# Questions at a Phenylalanine: A Nanobody Against an IclR-Type Domain

What can a binder do with a phenylalanine that sits in a loop near the end of a small protein, with polar and acidic neighbors on either side? The protein is the HTH iclR-type domain-containing protein from Nonomuraea, or possibly one domain of it. Domains of this type are best known for binding DNA in bacterial gene regulators.

Target sequence: MTDHHEVHDVQALSDVDIHVYEALASLAVEGRGAGLGELVHSTGLTEDEVRRSLATLTDQGHVLPKGDGFTLGPHTFEVEY

The binder is a nanobody, whose three variable loops (CDR1, CDR2 and CDR3) usually do most of the touching.

Starting nanobody: QVQLVETGGGLVQAGGSLRLSCAASGNIRSILIMGWFRQAPGKQRELVAAIHRVGITEYADSVKGRFTISRDNTKGSVYLQMNSLKPEDTAVYYCAAELFSRGSSGFKYWGRGTQVTVSS

The two are predicted to dock like this:
Amino acid sequence: MTDHHEVHDVQALSDVDIHVYEALASLAVEGRGAGLGELVHSTGLTEDEVRRSLATLTDQGHVLPKGDGFTLGPHTFEVEY
Amino acid sequence: QVQLVETGGGLVQAGGSLRLSCAASGNIRSILIMGWFRQAPGKQRELVAAIHRVGITEYADSVKGRFTISRDNTKGSVYLQMNSLKPEDTAVYYCAAELFSRGSSGFKYWGRGTQVTVSS
């Protein structure tokens, strides 16, 4: 029996998306999130670029809301079963 | 899709050193975390060290101070410098990667492993 499951393509992350992700990782320290303004300032990107990128990263689960800002989504260092 | 190839395993005397290398190919820009796991006969596979894309590292308690993980994001390579090796470090060492992906997490891409044997 072949188990068929509808597979949705993961939208590729752009270089901008990865840049925003890395900036968020640097800013969201000590358990607090980082705000839109902090991300715009840190990355040097336009506000529209950062908003679009945050939407993509949030949709894919890499970023989560935290307080008035954003933080990194979950990751695991364990073997996945 | 990512492919991982380990090198650098071998036989070494206790107290010695080895450096493991893992080369990634394919969609290396999407790699979020790279790491090394090991599995000794009769034991579960365990995390040895991992390095996040932004440089955050984690180590098993048993290797802290002896092993160092490093990463070259441009080449998609990860390295494990293993110093002060002990017989209990004997295992097959696997390189692993976690990619950015929707709705999933964890290390889904694995190399074939490289044997490390530490003789007393």

Numbering simply counts along each chain and follows no antibody scheme. The phenylalanine is F77 of the target, with H75 and T76 before it and E78 after it. Elsewhere the target offers greasy L13, aromatic Y21 and acidic D15, E22 and D59. The starting nanobody has no dependable modelled placement on this surface, so its contacts can't be described. All structures here are computed, and the verdicts on binding reflect predicted interface quality, with no experiment behind them.

Each variant below is compared with the template, the best design so far.

## E58Q/G106R

The first variant makes two mutations in the nanobody. E58Q, in CDR2, replaces an acid with its neutral, similarly sized cousin. G106R, in CDR3, gives a bare glycine a long, positive side chain. In which direction does predicted binding to the target move?

In neither: it stays about the same, and the template is kept. The variant has no reliable placement either, so no contacts explain the result.

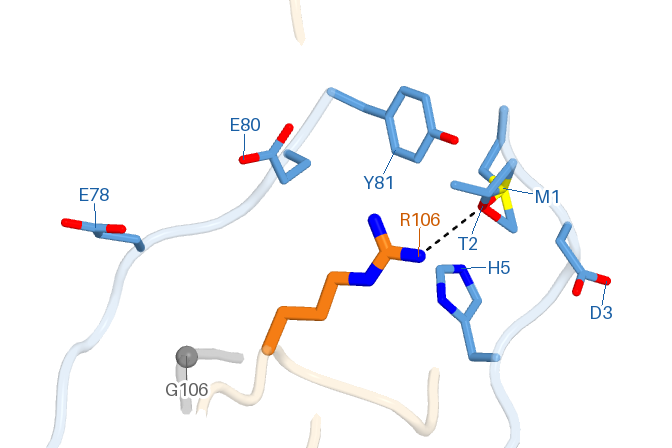
G106R, with the old side chain in gray, the new one in orange and target residues including D3, E78 and E80 in blue. In every panel, a dashed line is a polar contact in that particular model; only those that persist from model to model count as bonds in the text.

## V54I/F100Y

V54I adds one carbon to a greasy CDR2 side chain, and F100Y adds a hydroxyl to a CDR3 aromatic ring. What either old residue touches is still unknown. Is predicted binding worse or better with this pair?

Worse, so the template stands. With no trustworthy pose before or after, the contacts can't say which mutation matters, or why.

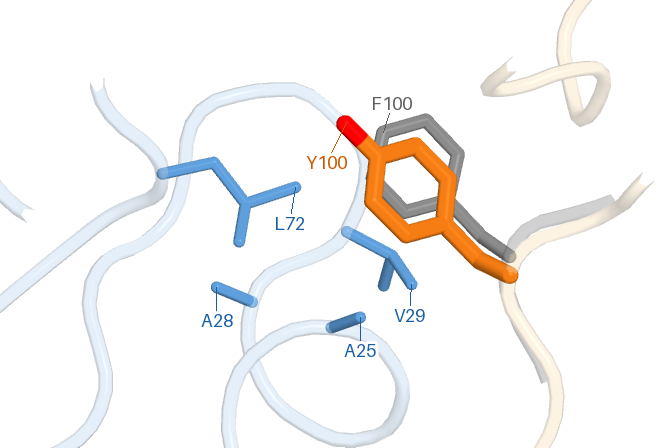
F100Y, with the old binder laid onto the new pose and target residues A25, A28, V29 and L72 drawn.

## I56Y/F107Y

Here I56Y turns a greasy CDR2 residue into a larger aromatic one, while F107Y adds a hydroxyl to a ring in CDR3. Does the model expect binding to drop?

No, it climbs, and both mutations pass into the template. The complex now has a usable modelled pose, in which Y56 lies against the target's H75 and Y107 against its V7. Two aromatic contacts plausibly help, though the pair can't show how much each contributes.

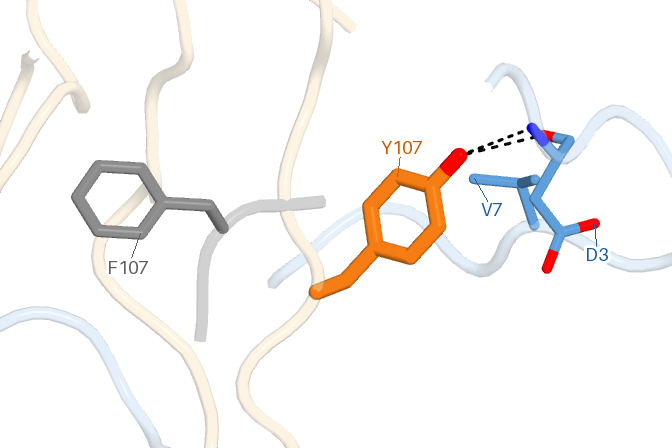
F107Y, with the old binder laid onto the new pose and target residues D3 and V7 drawn.

## I33Y/S101K

In the new template, I33 of CDR1 rests on T76 and F77 of the target. S101 of CDR3 sits against V10, and its backbone hydrogen-bonds to H62. The variant puts tyrosine at 33 and lysine at 101. Which way does predicted binding go?

It deteriorates, and neither mutation is kept. The dependable pose is lost. Both new side chains are much larger than the old ones, so crowding is a fair guess, but the pair doesn't reveal which one does the harm.

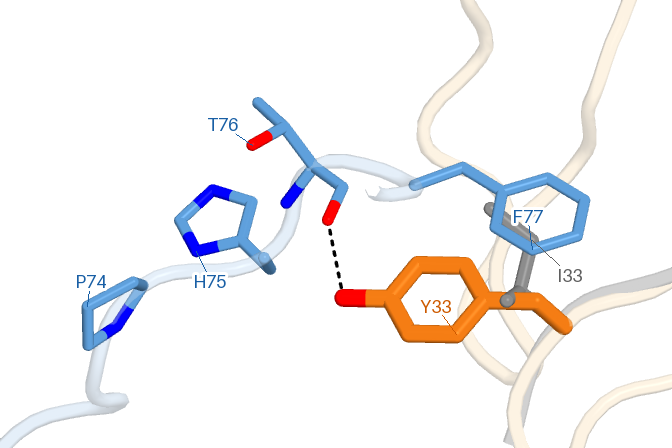
I33Y, with target residues P74, H75, T76 and F77 drawn.

## M34W/E58L

M34, in CDR1, makes only slight contact with F77, and E58, in CDR2, just reaches T76. M34W brings in a bulky double ring, and E58L trades a charge for grease. Is binding predicted to be better or worse?

Worse, by a wide margin, and the template is unchanged. No reliable placement survives. Tryptophan may be too large for its spot, but the loss of the acid could equally be to blame.

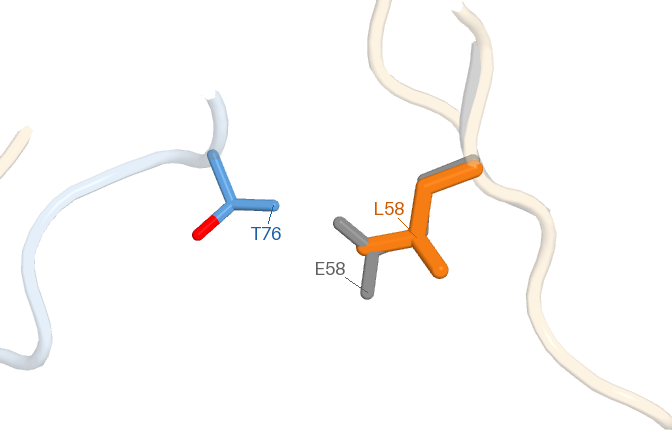
E58L, with the variant laid onto the earlier design's pose and target residue T76 drawn.

## E98R

E98, in CDR3, lies against F77, and its side chain hydrogen-bonds to the backbone of E78. A single mutation, E98R, makes it longer and reverses its charge. Does predicted binding drop?

Yes, heavily, so E98 stays. This time one mutation carries the whole effect, and the modelled pose goes with it. Arginine's positive charge might be expected to suit nearby E78, so the likelier problem is that its longer side chain doesn't fit where glutamate did.

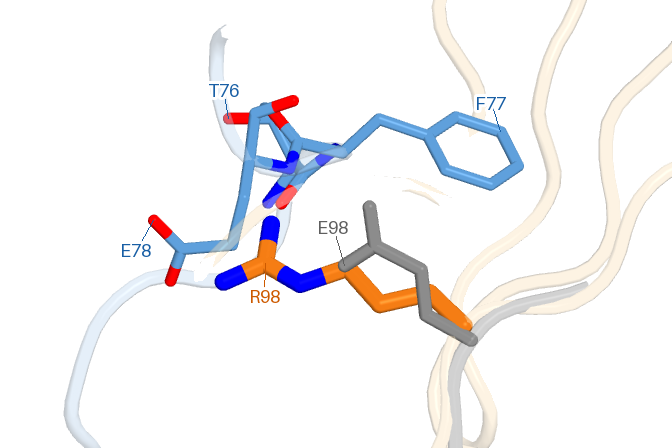
E98R, with the variant laid onto the earlier design's pose and target residues T76, F77 and E78 drawn.

## G35R

G35, in CDR1, has no side chain and only grazes F77. G35R places a long, charged one there. What direction does the prediction take?

Downward: binding deteriorates, and the glycine remains. The variant has no dependable pose. Since this is the only mutation, a lack of room for a large side chain beside F77 is a reasonable inference.

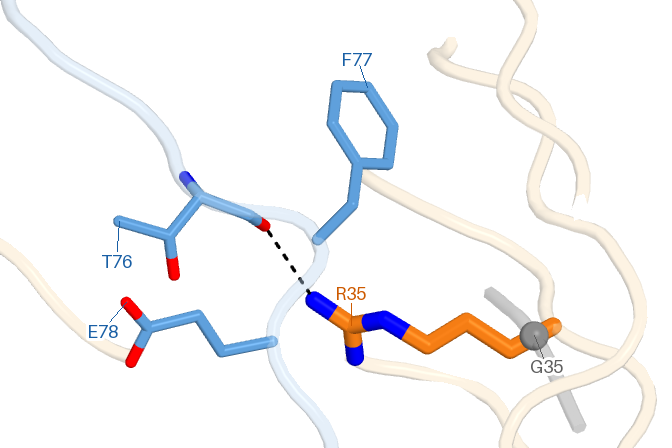
G35R, with target residues T76, F77 and E78 drawn.

## F100R/S101R

F100, in CDR3, nestles among L13, Y21 and H62 of the target. Its neighbor S101 touches V10 and hydrogen-bonds to H62 through its backbone. Both become arginine. Is the variant predicted to bind better or worse?

Far worse, and the template holds. The pose is no longer reliable. Arginine is a poor stand-in for an aromatic ring in a largely greasy, aromatic setting, which probably counts against F100R, though S101R may add to the damage.

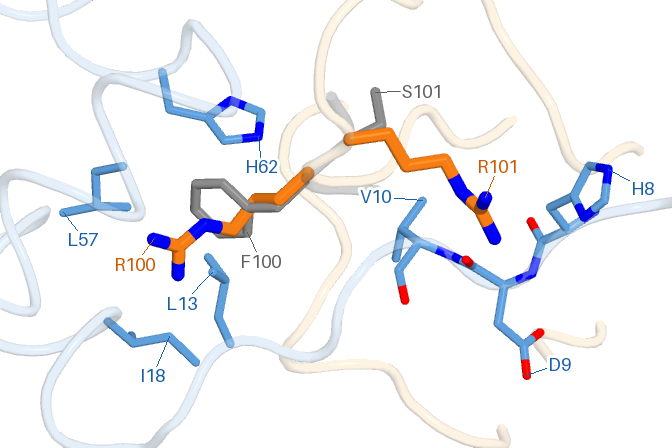
F100R and S101R, with the variant laid onto the earlier design's pose and target residues including V10, L13 and H62 drawn.

## I33T/S101W

These two positions return with different chemistry. I33T makes the residue resting on T76 and F77 smaller and more polar. S101W puts a very large aromatic where a small serine meets V10 and H62. Would predicted binding fall?

It would, and by a lot, so both original residues stay. Again no trustworthy placement remains. Threonine offers F77 less grease and tryptophan demands much more space; either could be responsible.

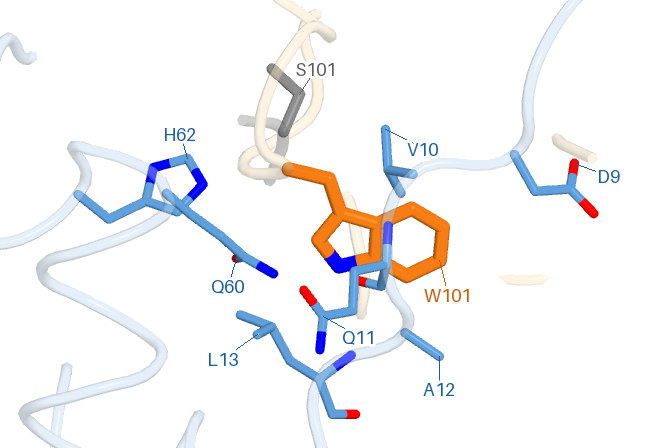
S101W, with the variant laid onto the earlier design's pose and target residues including V10, L13 and H62 drawn.

## A97R

A97, at the start of CDR3, is small and makes slight contact with F77. A97R is the only mutation. In which direction does it push predicted binding?

Down, plainly, and A97 is retained. The confident placement disappears. As at G35, a long charged side chain replaces almost nothing near F77, so crowding is the simplest inference.

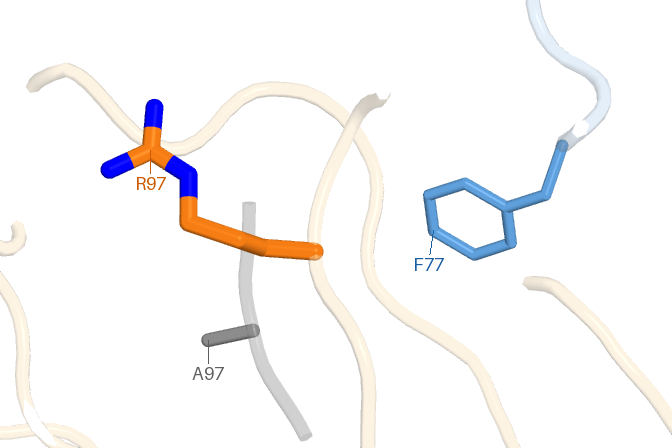
A97R, with target residue F77 drawn.

## G35K/E98N

This variant joins G35K, a long positive chain in place of the glycine that grazes F77, with E98N, a shorter, neutral replacement for the glutamate that touches F77 and bonds to the backbone of E78. Better or worse, by prediction?

Much worse, and the template doesn't change. No dependable pose is left. Lysine may be too big and asparagine too short, but the two effects can't be separated here.

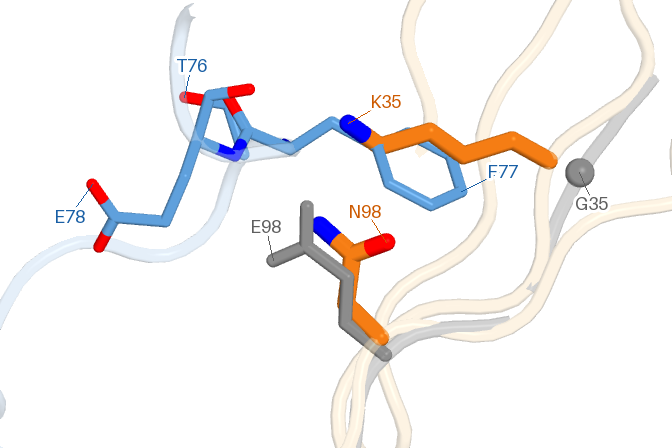
G35K and E98N, with the variant laid onto the earlier design's pose and target residues T76, F77 and E78 drawn.

## E58R/L99I

E58R reverses the charge on the CDR2 residue that lightly meets T76. L99I reshapes a greasy CDR3 side chain that rests on V10 without changing its size. Does expected binding drop?

Yes, sharply, and neither mutation is adopted. The pose becomes unreliable. The charge reversal is the more drastic change, but that alone doesn't prove it guilty.

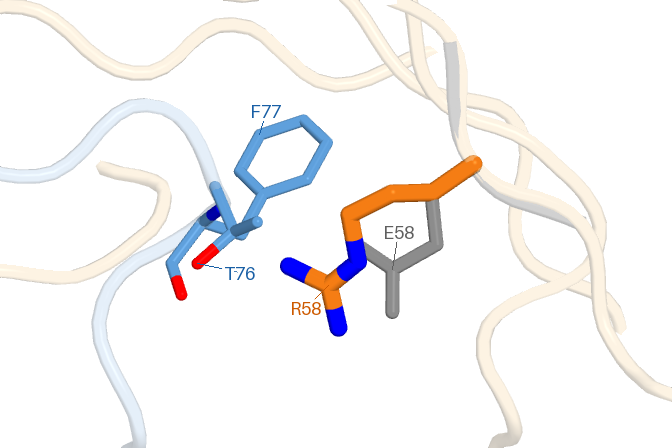
E58R, with the variant laid onto the earlier design's pose and target residues T76 and F77 drawn.

## F100N/Y107K

Two CDR3 aromatics go at once. F100, set among L13, Y21 and H62, becomes a small polar asparagine, and Y107, resting on V7, becomes a positive lysine. Which way does modelled binding move?

Downward, so both rings stay in the template. No firm placement remains. Losing aromatic surface is the likely common cause, with the shares of the two positions unknown.

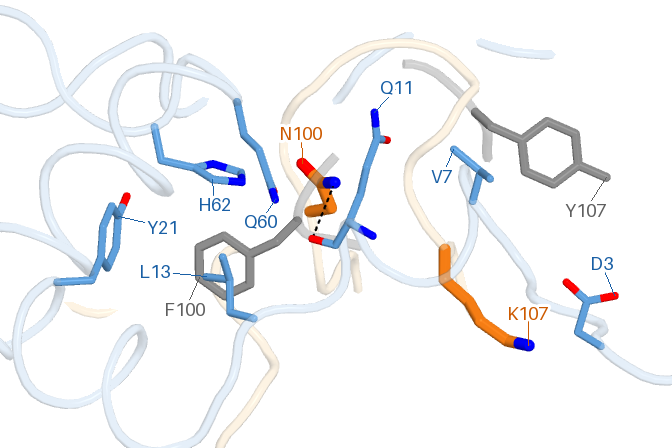
F100N and Y107K, with target residues including V7, L13, Y21 and H62 drawn.

## E98G

E98 is changed alone once more, this time to glycine, which removes the side chain that touches F77 and hydrogen-bonds to the backbone of E78. Is predicted binding better or worse?

Worse, and greatly so; the glutamate is kept. The pose is lost as well. Glycine has no side chain with which to make either contact, which fits the result well.

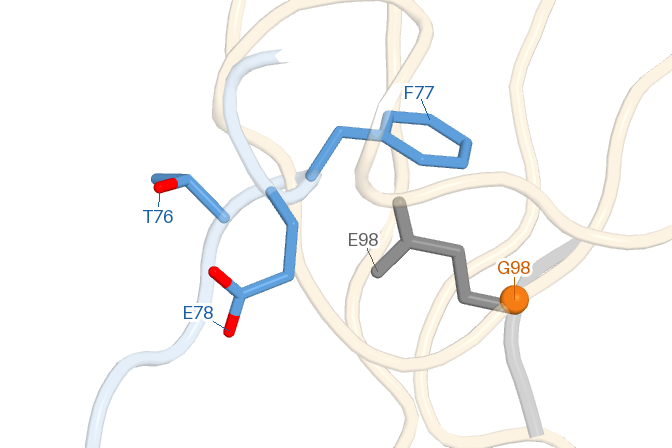
E98G, with the variant laid onto the earlier design's pose and target residues T76, F77 and E78 drawn.

## S30M

S30, in CDR1, is a small polar residue that only brushes L13 of the target. S30M, a lone mutation, gives it a long, greasy, flexible side chain. Does the prediction show binding dropping?

No, it climbs, and M30 joins the template. M30 now lies firmly against L13, a sensible match of grease with grease. Nearby, the side chain of R29 bonds to the backbone of L13, V54 meets E22, and the side chain of Y56 bonds to the backbone of A25. S101 gives up its contact with V10.

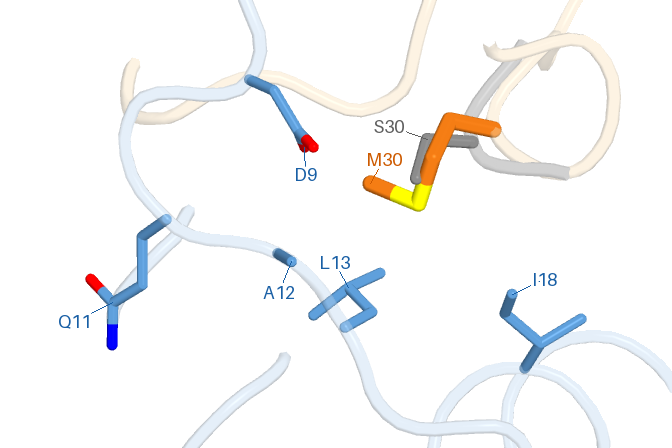
S30M, with target residues D9, Q11, A12, L13 and I18 drawn.

## I33M/I51M

I33 still rests on T76 and F77, while I51, in CDR2, has no steady contact with the target. Both become methionine, which is greasy like isoleucine but unbranched and more flexible. What direction does predicted binding take?

Upward, and both methionines enter the template. M33 meets H75 and F77, M51 still touches nothing steadily, and E98 gains a hydrogen bond to H75. L32 reaches H75 and F37 reaches V79, while H52, V54 and Y56 each lose a contact. Keeping position 33 greasy fits the gain, but the contribution of I51M is unclear.

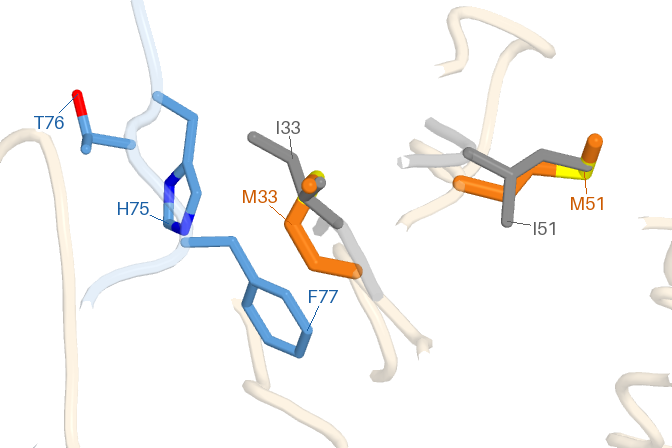
I33M and I51M, with target residues H75, T76 and F77 drawn.

## F100L/S104K

F100L keeps grease among L13, Y21 and H62 but removes the ring. S104, also in CDR3, touches P74 and makes backbone hydrogen bonds to H75 and T76; S104K makes it long and positive. Is the variant better or worse by prediction?

Worse, by a large margin, and the template survives intact. The dependable pose vanishes. Leucine can't replace the aromatic surface of phenylalanine, a plausible reason, but lysine at 104 may also disturb its stretch of loop.

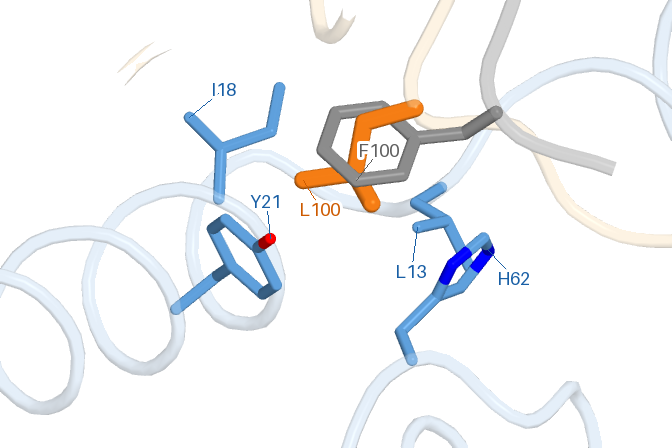
F100L, with target residues L13, I18, Y21 and H62 drawn.

## M33I/E98Q

M33, which lies on H75 and F77, goes back to isoleucine. E98, which touches F77 and bonds to H75, becomes glutamine, with nearly the same size but no charge. Does predicted binding drop?

No, it climbs, and both mutations are carried forward. The pose shifts: I33 rests on F77, and the side chain of Q98 bonds to the backbone of T76. L47 gains E78, and H52 gains H75 and F77, while L32, F37 and Q44 each lose a contact. Glutamine keeps the length and hydrogen-bonding ability of glutamate without adding negative charge near E78, which may help, but the pair doesn't isolate it.

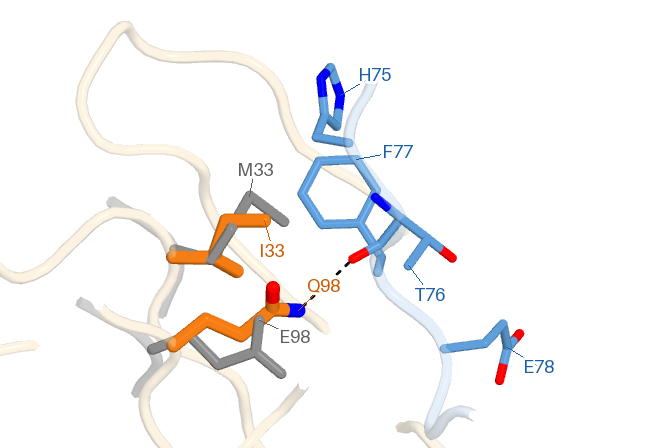
M33I and E98Q, with target residues H75, T76, F77 and E78 drawn.

## Which design comes out on top?

The last variant is the overall best, and its predicted binding is far better than the start's. It differs from the starting nanobody by S30M, I51M, I56Y, E98Q and F107Y; position 33 is isoleucine again.

Final nanobody: QVQLVETGGGLVQAGGSLRLSCAASGNIRMILIMGWFRQAPGKQRELVAAMHRVGYTEYADSVKGRFTISRDNTKGSVYLQMNSLKPEDTAVYYCAAQLFSRGSSGYKYWGRGTQVTVSS

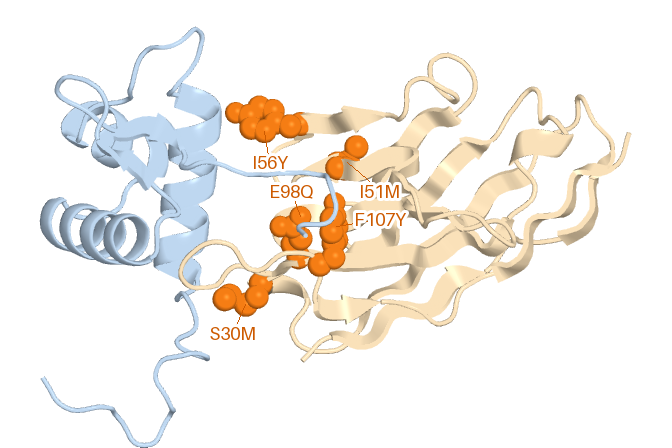
The whole final complex, with the target in pale blue, the binder in pale orange and the side chains that differ from the start as orange spheres.

## What does this target want from a binder?

Above all, the predictions favor a snug, mostly greasy surface around F77. In the final model, I33, A50, H52 and Y107 all touch it. Position 33 seems to want a greasy chain: isoleucine and methionine both appear in improved designs, while tyrosine and threonine appear only in losing pairs. Close by, G35 and A97 are best left small, since arginine alone lowers the prediction at each.

Position 98 wants a side chain of glutamate's length that can hydrogen-bond. Arginine and glycine fail there on their own, asparagine fails in a pair, and glutamine succeeds in one.

Around L13, Y21 and H62, the predictions favor phenylalanine at 100. Tyrosine, arginine, asparagine and leucine all lose there, though always alongside a second mutation. A greasy methionine at 30 suits L13, and that gain stands on a single mutation. Tyrosines at 56 and 107 arrive together in an improved design, and in the final model they meet H75 and F77.

The target's acids invite positive partners. In the final model, R29 pairs with D15, R53 with E22 and R102 with D59, although no variant tests these arginines. S101 is safest left alone, as lysine, arginine and tryptophan all appear there in losing pairs. E58 remains an open question: it sits near E78, which carries the same charge, yet leucine and arginine there both belong to variants that fare far worse.

What to avoid, then, is bulk or charge pushed into the tight places beside F77, and the loss of the ring at position 100.